# Substitutions in a minibinder against a Pedobacter MmcQ-like protein

The target was an MmcQ-like protein from Pedobacter.

Target sequence: MTPDSFRELALSFENVVETPNVNKNSFKVDEKIFITIDNVNMKAVFRLTPKEQQKFSDLDPSAIYPAQAGWGKQGWTIFELNFIEAETIEEVLKLSYCSAAPDELAAKYK

Starting binder sequence: SSPRDLREIRREIERIRRMVNTFAIHARAGSEKAGALFGDTDDALAKVLRFIRRLLKEEPGNRRLKELLARAEALFARAAQVPAETVSQPR

Co-folded model of the target and the binder:
């Protein structure tokens, strides 16, 4: 998945906006950041539940792993975008969005 | 918006400013507390931003609310800039 296609996918979810004038690679819904992408290193960091984090990390631990310094314990999970199929990225993006979005918006994607 | 609403928003912004300062110190140090502190700060910012924006929908030209929004957005921006080292590189 390319950076442009990732950005388009993230913005396709209702009420998602890029953060204004600060770290343009971050996306929020309802004032909550739920993803950050590093286009230089091709990594995305998604906020997931502990159960979701375990599930995806088990699929490919070299490409999907918890963030360091206590961030991982809060559900922040690193995805090495160059080694992950687009369908997996789409699923994780939806899960992260639904955790951050108000229930009425999230319901549209469940 | 009432003078009471404005005082409450100012008080909350000052509390969040201190939270952002504390979060930034822990995040730069690589502390295991950084993620939780970000979570607390992010939640507080989201609540105050939603409240100010709701009041501005009712009073779009309210200069005091616009000033408070700008201050809250600046704090959001500061919190968002601390991220990359603490949302770690590979193991």
């Amino acid at each position: 998945m390319t950076p442009d296609s990732f950005r388009e996918l993230a913005l396709s979810f209702e009420n998602v906006v890029e953060t204004p004038n600060v770290n343009k690679n971050s996306f929020k819904v309802d004032e909550k950041i739920f993803i950050t992408i590093d286009n230089v290193n091709m990594k995305a960091v998604f906020r997931l539940t502990p159960k979701e984090q375990q599930k995806f990390s088990d699929l490919d631990p070299s490409a999907i792993y918890p963030a360091q310094a206590g961030w991982g314990k809060q559900g922040w999970t690193i995805f090495e975008l160059n080694f992950i199929e687009a369908e997996t990225i789409e699923e994780v993006l939806k899960l992260s969005y639904c955790s951050a979005a108000p229930d009425e918006l999230a319901a549209k994607y469940k | 918006s009432s003078p009471r609403d404005l005082r409450e928003i100012r008080r909350e912004i000052e509390r969040i400013r201190r939270m952002v300062n504390t979060f930034a110190i822990h995040a730069r140090a690589g502390s295991e507390k950084a993620g939780a502190l970000f979570g607390d700060t992010d939640d507080a910012l989201a609540k105050v931003l939603r409240f100010i924006r709701r009041l501005l929908k009712e009073e779009p030209g309210n200069r005091r609310l616009k000033e408070l929004l700008a201050r809250a957005e600046a704090l959001f921006a500061r919190a968002a800039q601390v991220p990359a080292e603490t949302v770690s590189q590979p193991r």

All structures and outcomes below are computational predictions, and none has been tested experimentally.

## 1. E32L

With E32L, computed binding went down sharply from that of the starting design, the first template. The binder's loop residue Glu32 had rested against target Ala69 and hydrogen-bonded to the backbone of Gly70. A leucine side chain cannot form such a bond, which may explain why the design could not be placed reliably on the target.

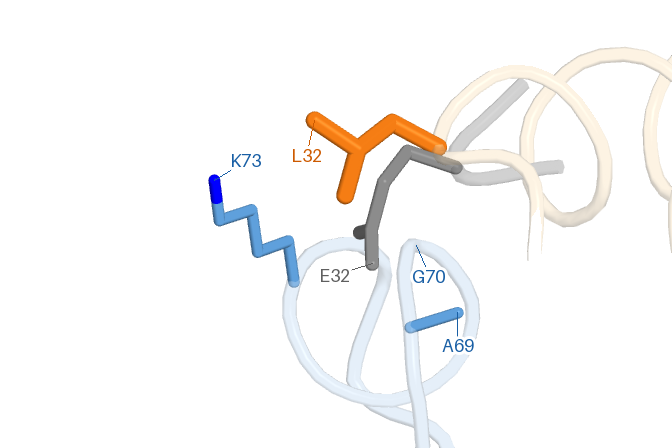
E32L, with the old side chain in gray, the new one in orange, and target Ala69, Gly70 and Lys73 in blue. These views use one predicted model apiece and draw its polar contacts as dashes; the description keeps to bonds found in a majority of the models.

## 2. D42F

The predicted effect of D42F was strongly negative. Asp42, in the binder's second helix, had formed a salt bridge with target Lys32. The design had no dependable binding mode, plausibly because a bulky, uncharged ring suits a positively charged site poorly.

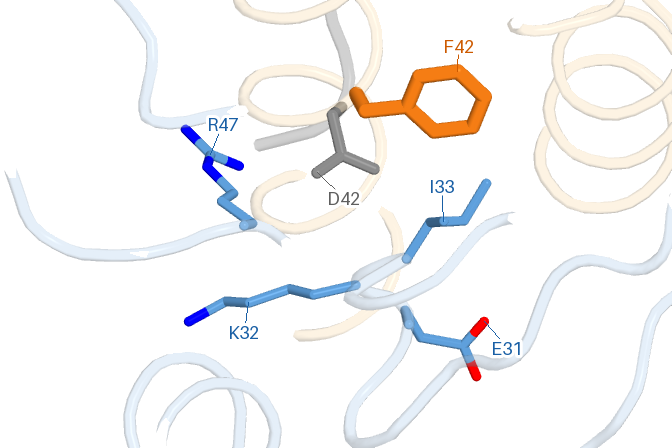
D42F beside target Glu31, Lys32, Ile33 and Arg47.

## 3. F38L

F38L sent computed binding far down. The binder's Phe38 had lain against target Trp71 and Trp76, and with leucine the placement became uncertain. Leucine is still hydrophobic, so the two tryptophans probably favor the broader, flat surface of an aromatic ring.

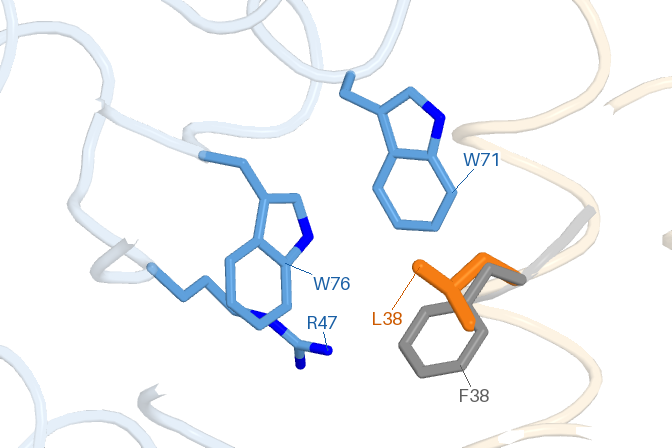
F38L overlaid on the template's pose, with target Arg47, Trp71 and Trp76.

## 4. R91L

R91L had a large negative predicted effect. The binder's C-terminal Arg91 had hydrogen-bonded to the backbone of target Pro61 and leaned on Tyr65. Leucine lacks arginine's reach and polar tip, a possible reason why no convincing complex emerged.

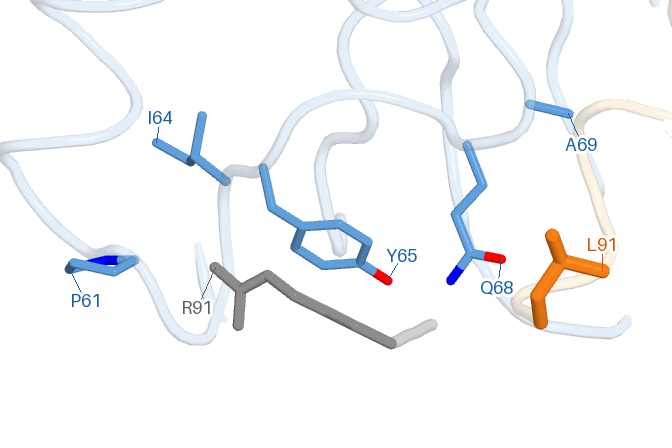
R91L overlaid on the template's pose, with target Pro61, Ile64, Tyr65, Gln68 and Ala69.

## 5. G35L+A46Y+Q89M

Computed binding went down steeply with G35L+A46Y+Q89M. The binder's Gly35 had grazed target Gly70, Trp71 and Gln74, and its Ala46 had sat against target Glu31 and Lys32. Binder Gln89 had made only marginal contacts. Larger side chains at positions 35 and 46 may have crowded the interface, but the modelled complex was unreliable and no single substitution could be blamed.

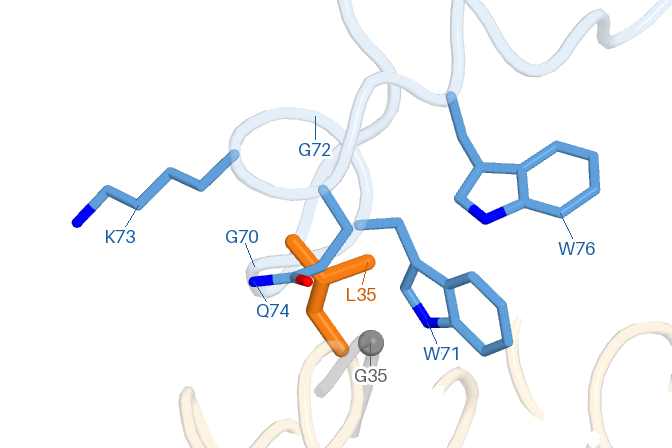
G35L overlaid on the template's pose, with target residues including Gly70, Trp71 and Gln74.

## 6. F23Y+E32K+A36I

For F23Y+E32K+A36I, the predicted effect was strongly negative. In the template, binder Phe23 met target Trp71, binder Glu32 bonded to the backbone of target Gly70, and binder Ala36 skimmed target Gln74. The design added a hydroxyl, reversed a charge and added bulk all at once. It had no well-defined placement, and the three contributions could not be separated.

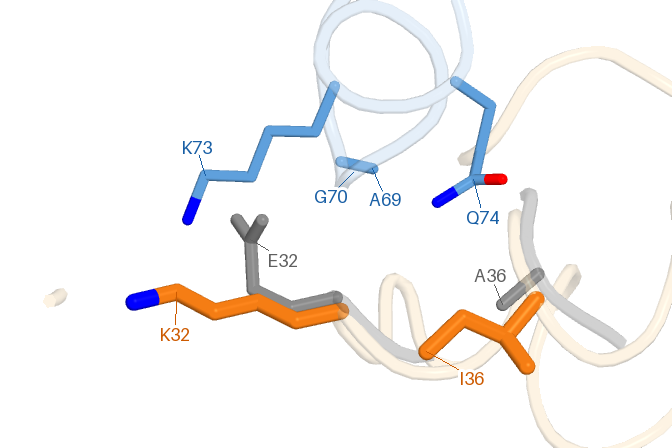
E32K and A36I overlaid on the template's pose, with target Ala69, Gly70, Lys73 and Gln74.

## 7. R50D

R50D drove computed binding far down. The binder's Arg50 had held target Asp30 through both a salt bridge and a hydrogen bond to its backbone. No trustworthy complex was obtained, probably because aspartate put a negative charge opposite the target's acidic Asp30 and Glu31.

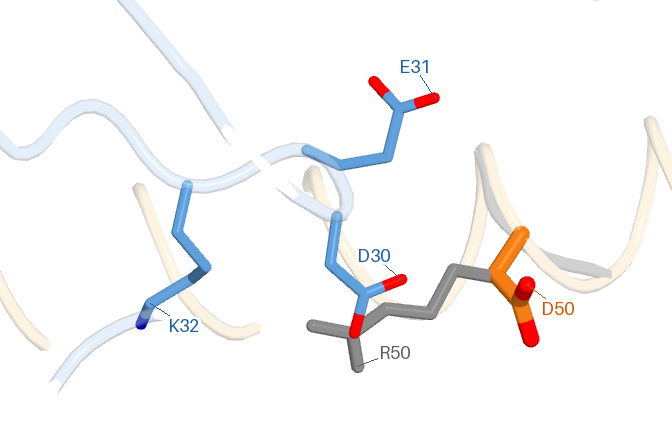
R50D overlaid on the template's pose, with target Asp30, Glu31 and Lys32.

## 8. R50K

Computed binding went down with R50K. The binder's Lys50 kept the salt bridge to target Asp30 but lacked the hydrogen bond to its backbone, and binder Asp42 and Ala46 no longer packed against target Lys32. Keeping the positive charge apparently limited the damage, while arginine's additional bond seemed to matter in this template.

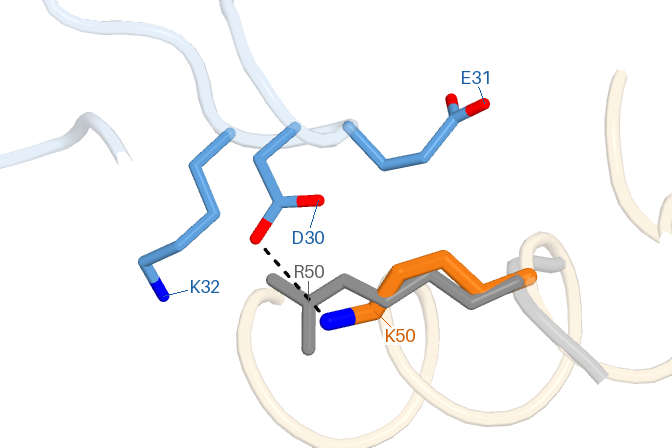
R50K beside target Asp30, Glu31 and Lys32.

## 9. A77I

The predicted effect of A77I was large and negative. Ala77, in the binder's third helix, had made no persistent contact with the target, and the isoleucine design could not be positioned with confidence. The contacts did not explain this result.

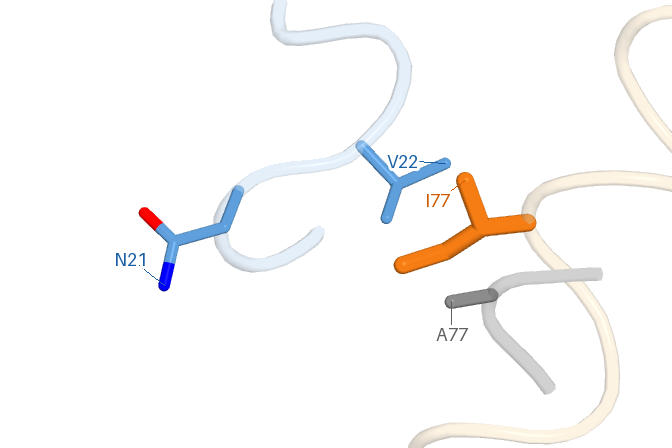
A77I overlaid on the template's pose, with target Asn21 and Val22.

## 10. D42E

With D42E, computed binding went up. The binder's Glu42 still lay against target Lys32, but its salt bridge now went to target Arg47, and it added a hydrogen bond to the backbone of target Ile33. The extra methylene probably let the same charge reach partners that aspartate could not. Elsewhere, binder Phe76 and Val87 gained contacts with target Glu31 and Ala44, respectively, while binder Ala46 lost its contact with target Lys32. This design became the template.

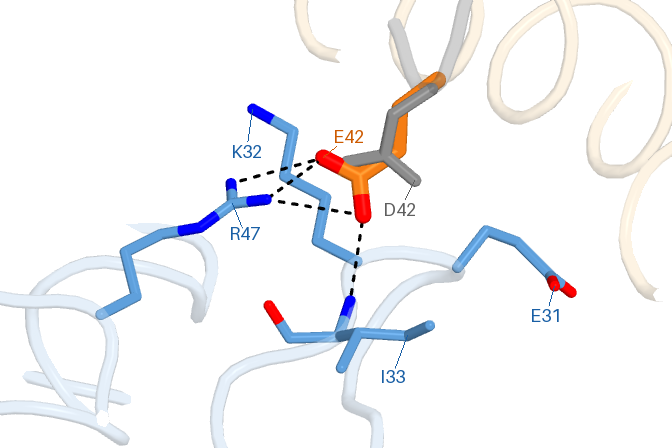
D42E beside target Glu31, Lys32, Ile33 and Arg47.

## 11. F23Y+E32K+A84L

F23Y+E32K+A84L had a strongly negative predicted effect on the new template. The binder's Tyr23 only brushed target Trp71, against which phenylalanine had packed. Binder Lys32 lost glutamate's hydrogen bond to the backbone of target Gly70 and its salt bridge with target Lys73, and binder Leu84 found no stable partner. The whole binder shifted, and its Asp43, Ala46 and Thr86 also lost contacts. Repulsion from target Lys73 was a plausible contributor, although E32K was never tested alone.

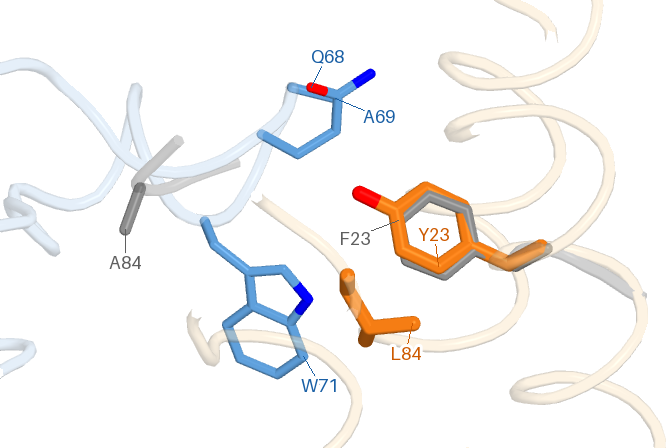
A84L and F23Y, with the old binder overlaid on the new pose, near target Gln68, Ala69 and Trp71.

## 12. R53Y+V82I+S88T

Computed binding went down sharply with R53Y+V82I+S88T. The binder's Arg53 had formed a salt bridge with target Glu31, despite lying near the like charge of target Lys28. Binder Val82 and Ser88 had made only glancing contacts. Losing the salt bridge may have mattered, but the design's placement was uncertain and no substitution was isolated.

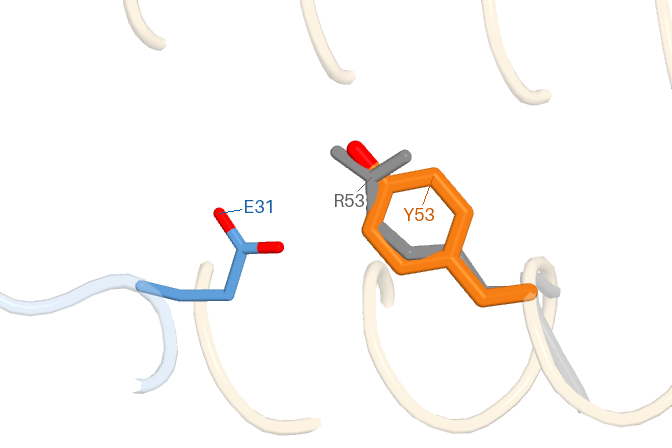
R53Y overlaid on the template's pose, with target Glu31.

## 13. D43N

D43N left computed binding essentially unchanged. The binder's Asp43 had formed a salt bridge with target Lys32, whereas the neutral Asn43 hardly reached that residue. The bridge therefore seemed to contribute little, as is common for ion pairs exposed to water. The substitution was not carried forward.

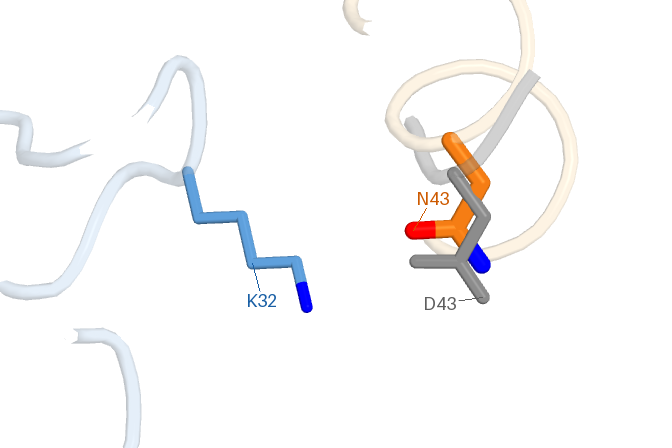
D43N beside target Lys32.

## 14. Q81I+P83S+R91K

The predicted effect of Q81I+P83S+R91K was strongly negative. Binder Gln81 had grazed target Asn21, and binder Pro83 had rested on target Trp71. The binder's Arg91 had contacted target Tyr65 and hydrogen-bonded to the backbones of Pro61 and Ser62. As with R91L, no reliable complex was found, which pointed to the loss of arginine without proving it responsible.

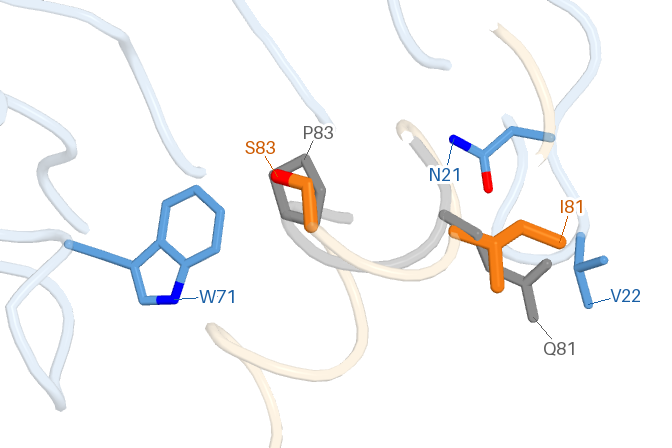
Q81I and P83S overlaid on the template's pose, with target Asn21, Val22 and Trp71.

## 15. R50K+P83S+Q89L

Computed binding went up greatly with R50K+P83S+Q89L. The binder's Lys50 kept the salt bridge to target Asp30, and its Ser83 stayed against target Trp71. Binder Leu89 lost a backbone hydrogen bond to target Lys43 and only skimmed target Gln68.

The gains lay elsewhere. Binder Glu85 formed a backbone hydrogen bond to target Lys24, binder Val87 settled against target Thr36 and Trp71, and binder Arg53 was no longer close to target Lys28. The binder's Asp43 lost its salt bridge, and its Thr86 lost contact with target Trp71.

Replacing the rigid proline may have let the end of the third helix and the following loop adjust, but P83S had also been part of design 14, and no single substitution could be credited. R50K may have cost less than in design 8 because Arg50 already lacked its hydrogen bond to the target backbone in this template. The design became the template, with all three substitutions retained.

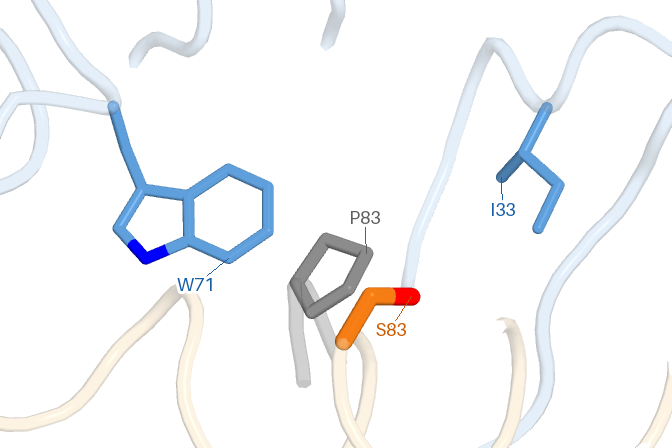
P83S beside target Ile33 and Trp71.

## 16. E32D+G35E+F38Y

E32D+G35E+F38Y had a large negative predicted effect. The binder's shorter Asp32 lost the hydrogen bond to target Gly70. Binder Glu35 pressed against target Gly70, Trp71 and Gln74, and binder Tyr38 reached target Trp76 as well as Trp71. However, binder Glu85, Val87 and Arg91 lost contacts with target Lys24, Thr36 and Gln68, respectively, and binder Arg53 again approached target Lys28. The added packing apparently failed to offset these losses, though each substitution's share remained unknown.

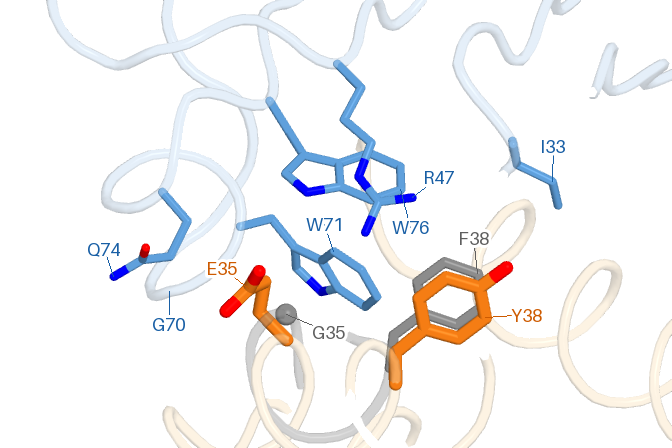
G35E and F38Y, with target residues including Gly70, Trp71, Gln74 and Trp76.

## Final design and target preferences

Design 15 was the best overall. It carried D42E+R50K+P83S+Q89L, its modelled interface was confident, and its computed binding was far above that of the starting design.

Final binder sequence: SSPRDLREIRREIERIRRMVNTFAIHARAGSEKAGALFGDTEDALAKVLKFIRRLLKEEPGNRRLKELLARAEALFARAAQVSAETVSLPR

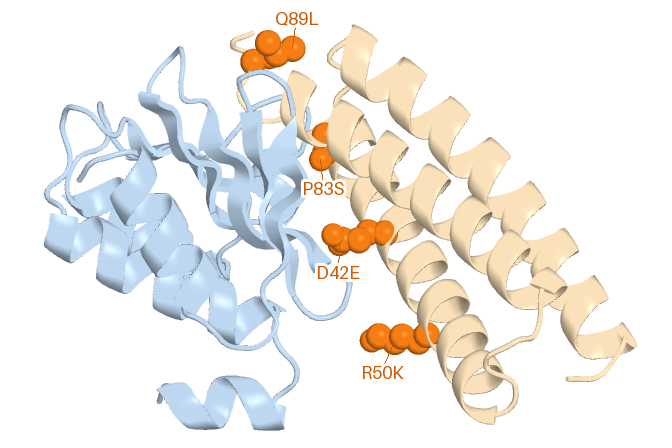
The final complex, with the target in pale blue, the binder in pale orange, and side chains that differ from the start as orange spheres.

The predictions favored a largely hydrophobic cluster around target Trp71, formed by binder Phe23, Ala34, Phe38 and Val87, with Ser83 alongside. At position 38, phenylalanine fared much better than leucine. Binder Ala46, Leu49 and Phe76 supplied further packing around target Glu31.

They also favored complementary charges with enough reach. On the binder, this meant glutamate at 42 for target Arg47 and the Ile33 backbone, glutamate at 32 for the target's Gly70 backbone, and positive side chains at 50 and probably 53 for target Asp30 and Glu31. Arginine was preferred at binder position 91, whereas the charge at 43 appeared dispensable.

The predictions argued against an acid at binder position 50, phenylalanine at 42, leucine at 32 or 91, and isoleucine at 77. Both designs that enlarged binder Gly35 also fared poorly, although each carried other substitutions.